A minibinder against a CarD family transcriptional regulator

The surface covered by the starting binder, on a CarD family transcriptional regulator from Myxococcota, spanned the β-strands near the target's N-terminus and a neighbouring group of helices. It offered an exposed strand edge, patches of aliphatic side chains and scattered charges. The binder, a 66-residue protein, lay across both regions. All structures and rankings described here were computed, and none was measured in an experiment.

Target sequence: MLRVLGKDMTLMVPMSNADSVGLRNLITNEQVEEVYEVLRKRGEKISTATWNRRHREYMDKIRTGSLAKIATVLRDLYLLRGDKDLSYGERNMLETARALLIQELALVKEKTEDEVEKEIEAMFT

Starting binder: DRERLVLQLEFSEGTVFNLAVPADLSEEELEEAVLKFVKRLYGGEFDSEEEIEEFANKNVRVRIIN

Co-folded model of the target and the binder:
Amino acid sequence: MLRVLGKDMTLMVPMSNADSVGLRNLITNEQVEEVYEVLRKRGEKISTATWNRRHREYMDKIRTGSLAKIATVLRDLYLLRGDKDLSYGERNMLETARALLIQELALVKEKTEDEVEKEIEAMFT
Amino acid sequence: DRERLVLQLEFSEGTVFNLAVPADLSEEELEEAVLKFVKRLYGGEFDSEEEIEEFANKNVRVRIIN
Repeated sequence: MLRVLGKDMTLMVPMSNADSVGLRNLITNEQVEEVYEVLRKRGEKISTATWNRRHREYMDKIRTGSLAKIATVLRDLYLLRGDKDLSYGERNMLETARALLIQELALVKEKTEDEVEKEIEAMFT
Repeated sequence: DRERLVLQLEFSEGTVFNLAVPADLSEEELEEAVLKFVKRLYGGEFDSEEEIEEFANKNVRVRIIN
């Protein structure tokens, strides 16, 4: 048993999957395509709420751990970036959503994070 | 090029994230990577680093996925 963060956090070494109830595996290739379809979708209404409300809504989606919902956040911010310079808060949120997507997509697709990042950026140029 | 391993982070409410890290990280570096990830998601909810660390210690379990 490894301690993490210098506290009582437990790092579990790989063991029987019988104890994996409630744990999410990596997404499937079909779910990868769903994420890319979300990223390609255009024409959806983007919220005009204040940053404080949009920040809460985006963080709620990210905290679900759903890559499809995280992809909606990333798409919204990439499209907004095409219309104006993003604020610090918007840029930080974009980077958060992007990092989460790229990390898991790279694992599933067996590509580097740079390759996945380039694929996604190309969708919004 | 460094080999990677995957940390699966389970939050107490049941949400799970996967975090890829270099496989050769020390225990301290693994802790830092996990804390950095938690700060990215929850850093705005707390007034200090100490509160964020306490939150992570109480609410996050970490597993290595092979």

At the outset, the binder's third strand paired with the target's backbone around Met12. Binder Phe17 and Phe37 rested on target Leu100, while binder Leu41, Tyr42 and Glu45 gathered around target Arg63. Mutations always refer to the binder, and each variant was made from, and compared with, the best design so far.

L19F+E45R ranked lower and was dropped. No reliable binding pose emerged. In the binder's second strand, Leu19 had only grazed target Gln103, but Glu45, in its first helix, had formed a salt bridge with target Arg63. Placing arginine opposite arginine probably turned attraction into repulsion, although the bulkier Phe19 may have contributed.

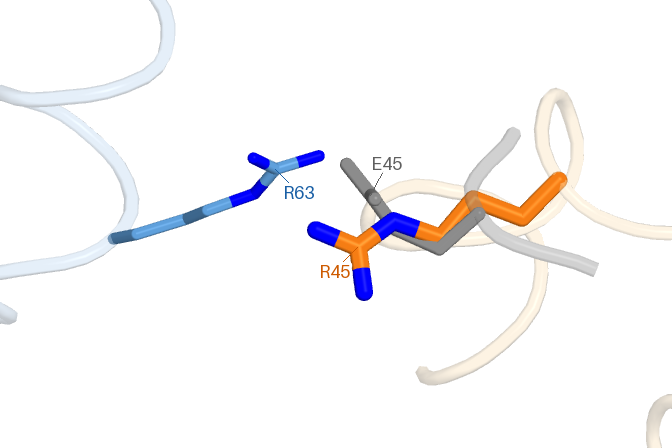
E45R beside target Arg63, with the old side chain in gray, the new one in orange and the target's residues in blue. Each close-up shows one of several predicted models, with close polar atoms joined by dashes; the text follows the consensus of the predictions, so the two can differ.

Y42S+R63V also ranked lower, again without a dependable pose. Binder Tyr42 had lain against target Arg63, and the binder's own Arg63, in the third strand, against target Met12 and Leu23. Both replacements were much shorter, so either may have removed useful packing.

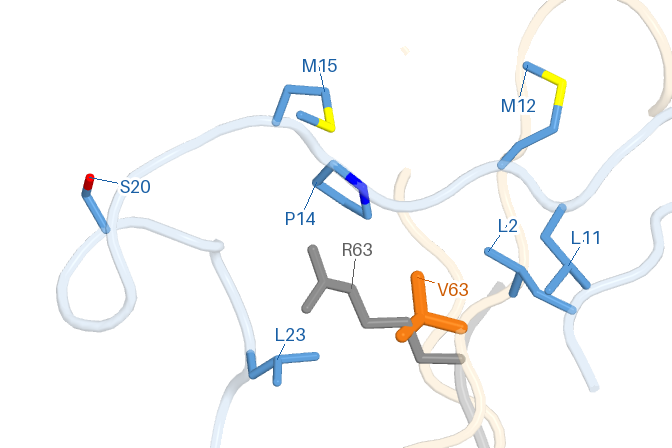
R63V among target residues including Met12, Pro14 and Leu23.

N18H+A20P ranked higher and became the best design so far. Both second-strand positions had made only glancing contacts. His18 now hydrogen-bonded to target Glu104 through backbone and side chain and packed on Glu104 and Leu107, while Pro20 settled against target Gln103. A histidine ring can both donate a hydrogen bond and cover nonpolar surface. Together these gains apparently outweighed a lost hydrogen bond between binder Gln8 and the backbone of target Arg24.

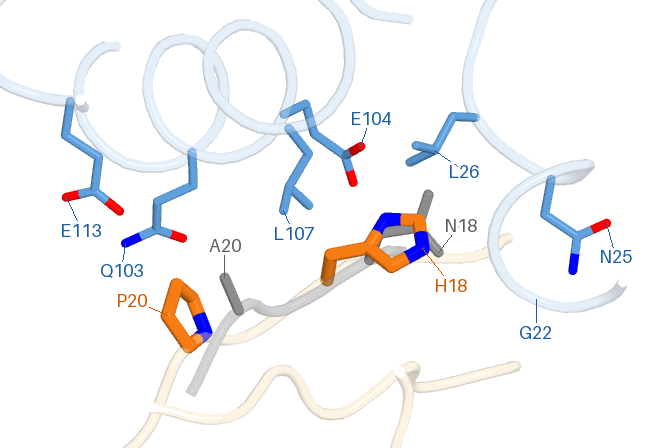
N18H+A20P near target Gln103, Glu104 and Leu107.

E13N left the ranking about level and was not kept. Glu13, in a binder loop, had no lasting contact, and asparagine merely brushed target Arg63. Binder Val34 meanwhile lost its packing on target Met9.

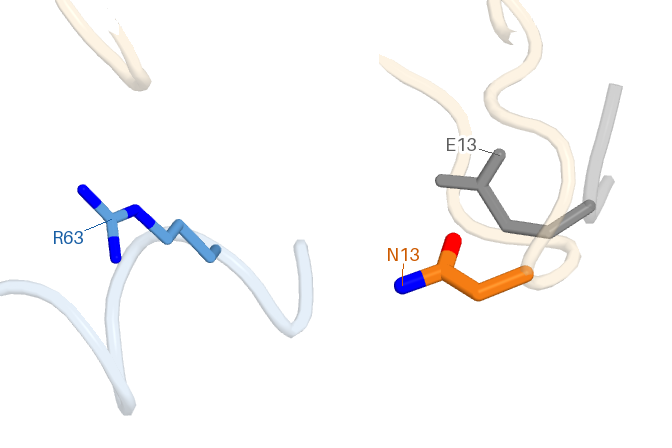
E13N beside target Arg63.

With F37Q+V62L, the design ranked far lower and had no credible pose. Phe37, in the binder's first helix, had covered target Leu100, a greasy surface poorly matched by glutamine. Binder Val62 had packed on target Leu11 and paired with the backbone of Met12, and leucine favors a strand less than valine does. Either change could have been responsible.

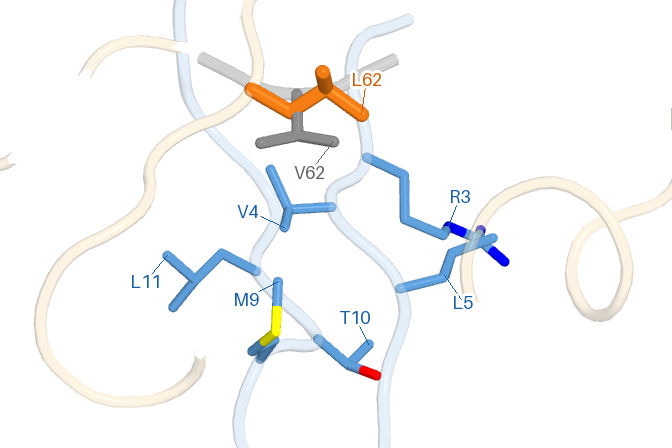
V62L near target Met9, Thr10 and Leu11.

E27D+E31F ranked higher, and both mutations were carried forward. The two glutamates in the binder's first helix had only skimmed the region of target Leu5. Asp27 formed a salt bridge with target Arg3 and packed on Leu5, while Phe31 lay over target Leu5, Gly6 and Met9. An aromatic ring plausibly suited that nonpolar patch better than a carboxylate, though the two effects were not separated.

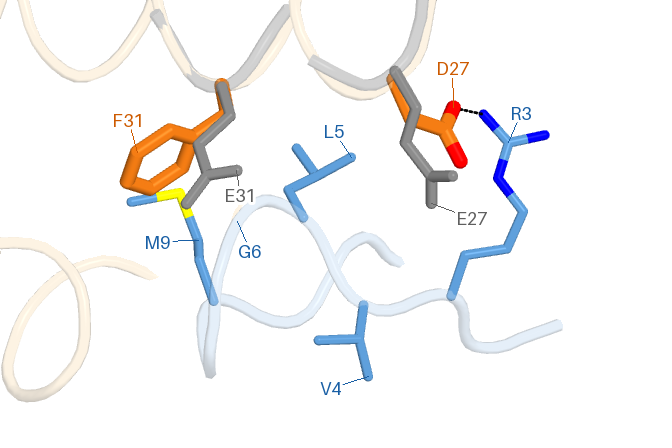
E27D+E31F near target Arg3, Leu5, Gly6 and Met9.

T15G ranked higher and was adopted. Before and after, this second-strand position made only faint contact with target Arg63, Thr64 and Gly65, so the contacts did not explain the gain. Glycine may have allowed a more comfortable backbone shape.

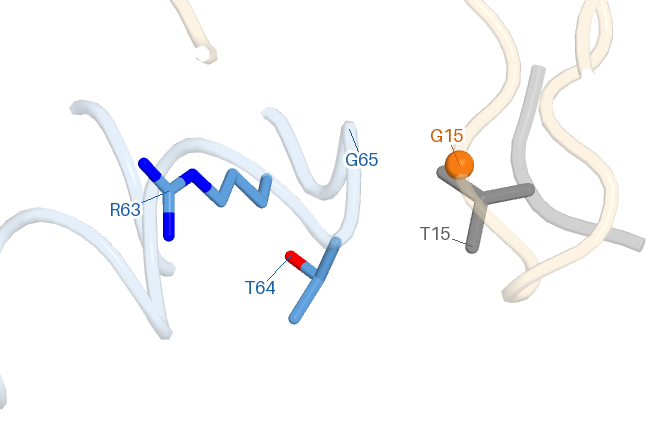
T15G beside target Arg63, Thr64 and Gly65.

N57R made little difference to the ranking and was set aside. Asn57, in the binder's second helix, had packed on target Asp8 and hydrogen-bonded to the backbone of Met9. Arginine bonded to the backbone of Lys7 instead and lay along Lys7, Asp8 and Met9. Elsewhere, binder Glu53 gained a salt bridge with target Lys7, and binder Asp27 and Phe31 added packing. A busier interface brought no clear predicted benefit.

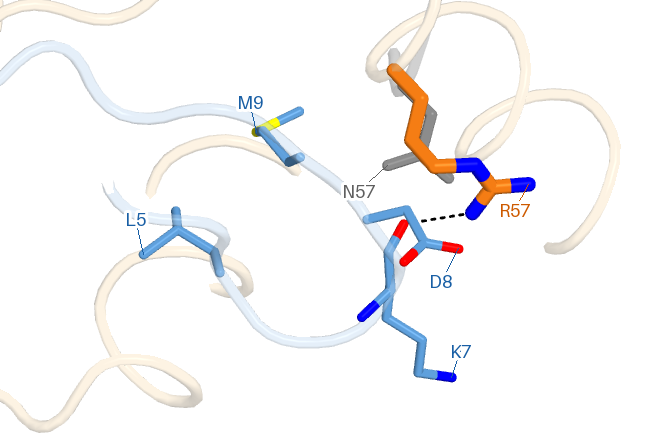
N57R near target Lys7, Asp8 and Met9.

Y42H ranked lower and was discarded. Histidine still packed on target Arg63, but binder Glu45 no longer did. Tyrosine's larger, electron-rich ring is a good partner for arginine and may have helped hold this cluster together, a reading consistent with the earlier serine variant.

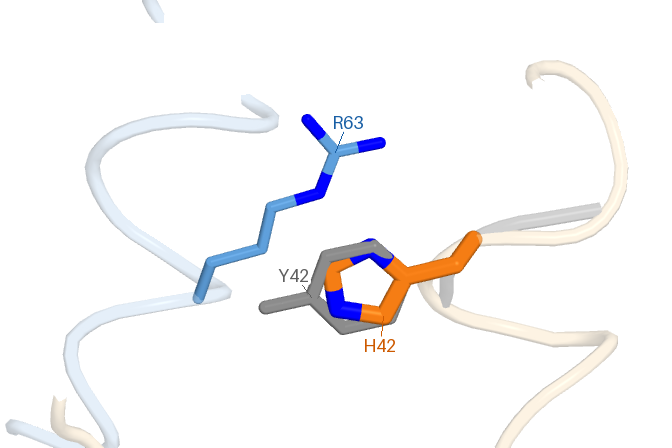
Y42H against target Arg63.

R4Y+L41F ranked far lower, leaving the binder without a well-defined placement. Arg4, in the binder's first strand, by then had only fleeting contact with target Glu113, whereas binder Leu41 made a backbone hydrogen bond to target Arg63. Phenylalanine keeps the same backbone groups, but its ring may have crowded the site. A role for Tyr4 could not be excluded.

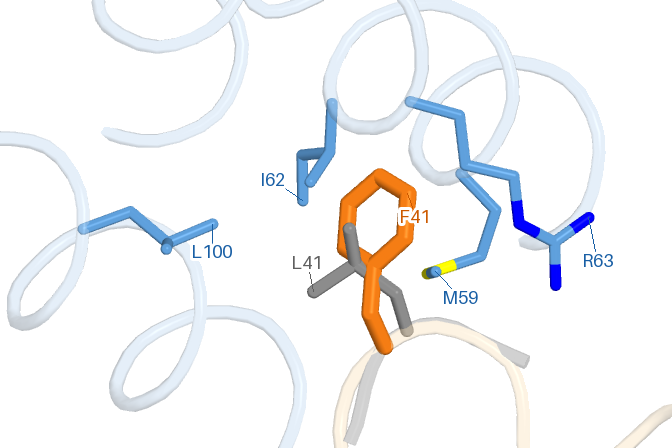
L41F laid onto the earlier design's pose, near target Met59, Ile62, Arg63 and Leu100.

The ranking was essentially unchanged by L30Q, which was not retained. Leu30, in the binder's first helix, had packed on target Leu5, and glutamine found no consistent partner, while binder Ile65 gained contact with target Gly22. The leucine's contact therefore seemed dispensable.

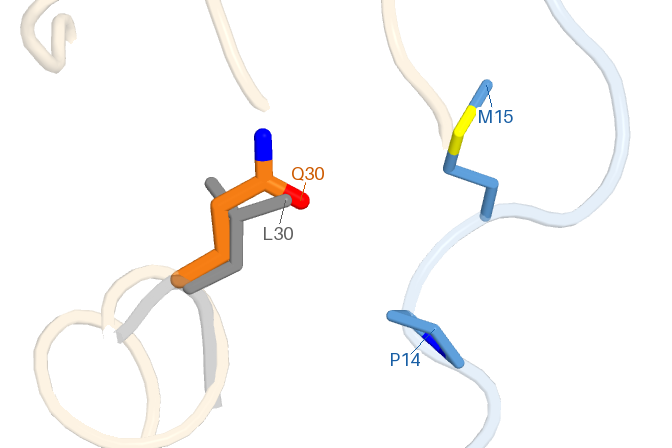
L30Q, with the old binder laid onto the new pose and target Pro14 and Met15 drawn.

E13N+I64R ranked higher and became the best design so far. This time binder Asn13 hydrogen-bonded to the backbone of target Arg63. In the third strand, Arg64 gave up isoleucine's contact with target Leu11 but kept the backbone pairing with Met12 and the packing on Val13 and Pro14. Binder Phe17 also regained contact with target Leu100. E13N alone had been neutral in an earlier design, so the gain may have come from Arg64 or from the combination.

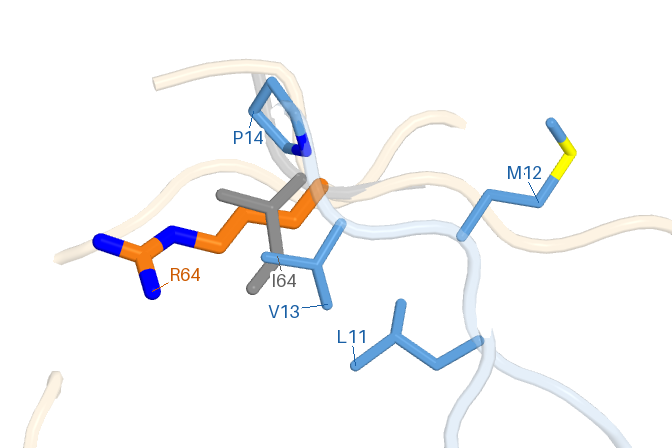
I64R alongside target Leu11, Met12, Val13 and Pro14.

F17Q ranked far lower. The second-strand phenylalanine had packed on target Arg63, Gly65 and Leu100, and glutamine replaced this with a hydrogen bond to the backbone of target Ile62. Binder Asn13 lost its bond to target Arg63, and binder His18 its backbone bond to Glu104. New contacts from binder Val16 and Ile65 did not compensate, suggesting that the ring anchored this part of the interface. Phe17 stayed.

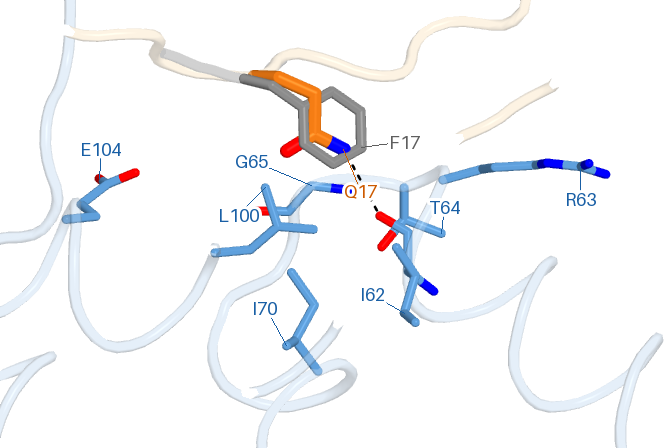
F17Q among target residues including Ile62, Arg63, Gly65 and Leu100.

F37H+Y42R likewise ranked far lower, and no trustworthy pose was found. Histidine put a polar ring where binder Phe37 had covered target Leu100, and arginine put a like charge where binder Tyr42 had met target Arg63. Both changes fitted earlier losses at these positions, but their shares remained unknown.

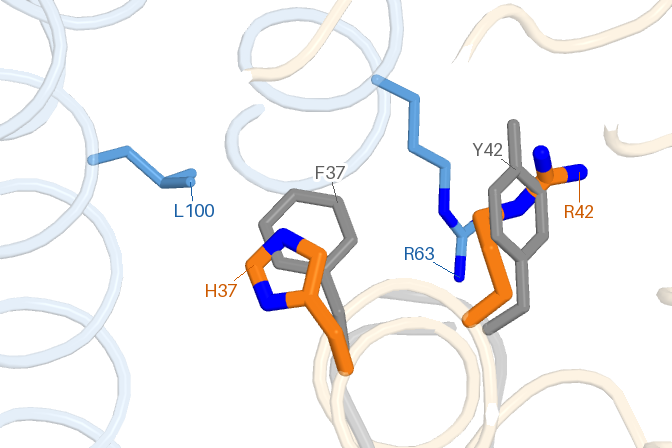
F37H+Y42R laid onto the earlier design's pose, with target Arg63 and Leu100.

Q8E+D27E ranked about the same and was not taken forward. Binder position 8, in the first strand, had no regular partner with either side chain, and position 27 packed on target Leu5 with either acid. This hinted that Phe31 had mattered more than Asp27 in their earlier joint gain.

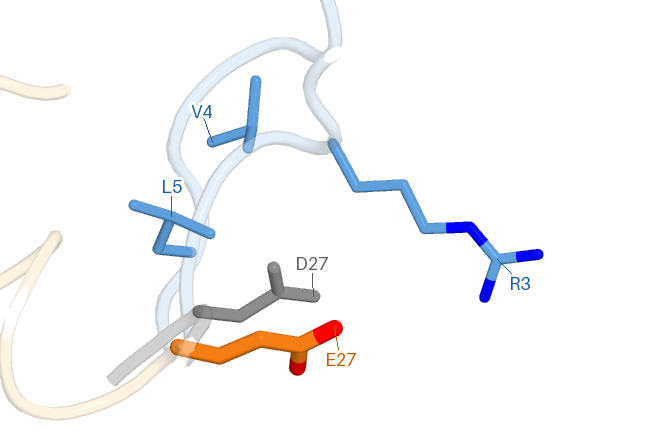
D27E near target Arg3, Val4 and Leu5.

For F17L+R40A, the ranking was far lower and the pose could not be determined with confidence. Leucine kept binder position 17 hydrophobic but lacked the flat ring that had covered target Arg63, Gly65 and Leu100. Alanine removed the side chain of first-helix Arg40, which had hydrogen-bonded to target Asn92 and Thr96 and packed on Thr96. Either loss might have sufficed.

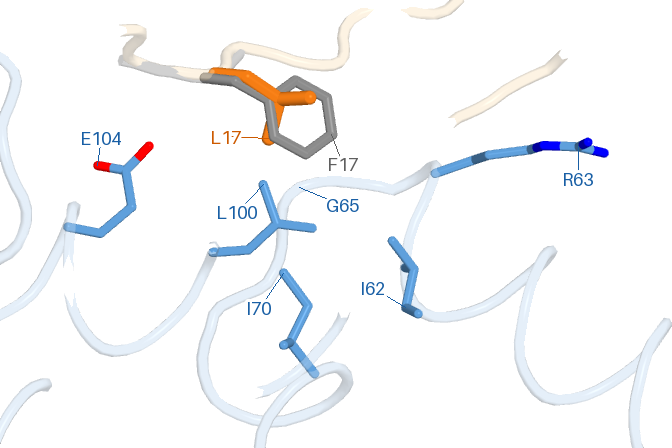
F17L laid onto the earlier design's pose, near target Ile62, Arg63, Gly65 and Leu100.

L30K+N57R scarcely moved the ranking and was left out. Binder Leu30 had by then only grazed target Leu11, and binder Asn57 target Asp8 and Met9. Lys30 brought a positive charge near target Arg3, while Arg57 packed on Asp8 and binder Pro20 reached target Leu107. Small effects may have cancelled, but both positions had already tolerated change on their own.

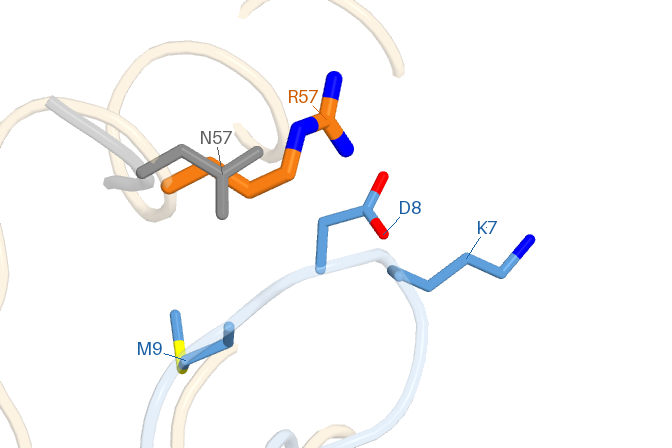
N57R beside target Lys7, Asp8 and Met9.

F31Y ranked about level, so phenylalanine remained. Binder Phe31 had packed on target Gly6 and Met9, and tyrosine covered Leu5, Lys7 and Met9. Either ring seemed to serve, with no evident benefit from the hydroxyl.

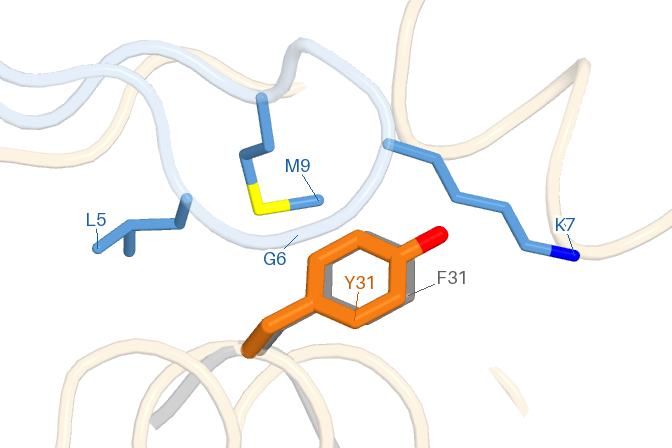
F31Y near target Leu5, Gly6, Lys7 and Met9.

The best design overall carried E13N+T15G+N18H+A20P+E27D+E31F+I64R. It ranked far higher than the start, and its interface was predicted with confidence.

Final binder: DRERLVLQLEFSNGGVFHLPVPADLSDEELFEAVLKFVKRLYGGEFDSEEEIEEFANKNVRVRRIN

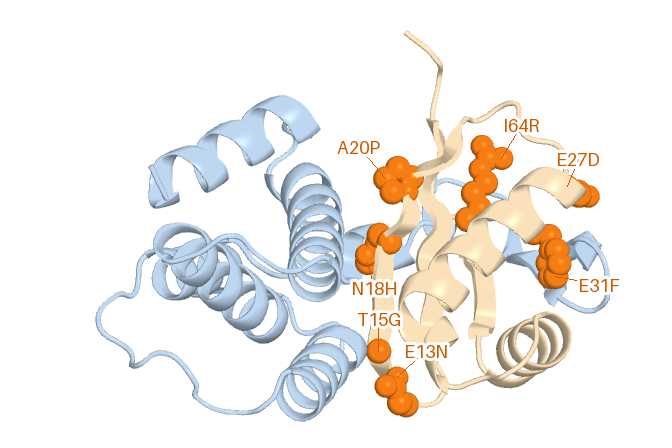
The whole final complex, with the target in pale blue, the binder in pale orange and the side chains that differ from the start as orange spheres.

For this target, the predictions favored a binder that covered Leu100 and surrounded Arg63. The clearest preferences, each tested alone, were for phenylalanine over glutamine at binder position 17, tyrosine over histidine at 42 and glycine over threonine at 15. Paired mutations supported keeping binder Phe37 on target Leu100, Leu41 and an acidic residue at 45 beside target Arg63, and Arg40 against target Asn92 and Thr96. They also favored binder His18 with Pro20 near target Glu104, an aromatic ring at 31 over target Met9, and Asn13 together with Arg64. Binder Val62 and Arg64 maintained the backbone pairing with target Met12, while binder positions 8, 27, 30 and 57 tolerated the changes tried. The predictions argued against polar side chains facing target Leu100, positive charges facing target Arg63 and, less certainly, extra bulk at binder positions 41 and 62 or a shortened side chain at 63.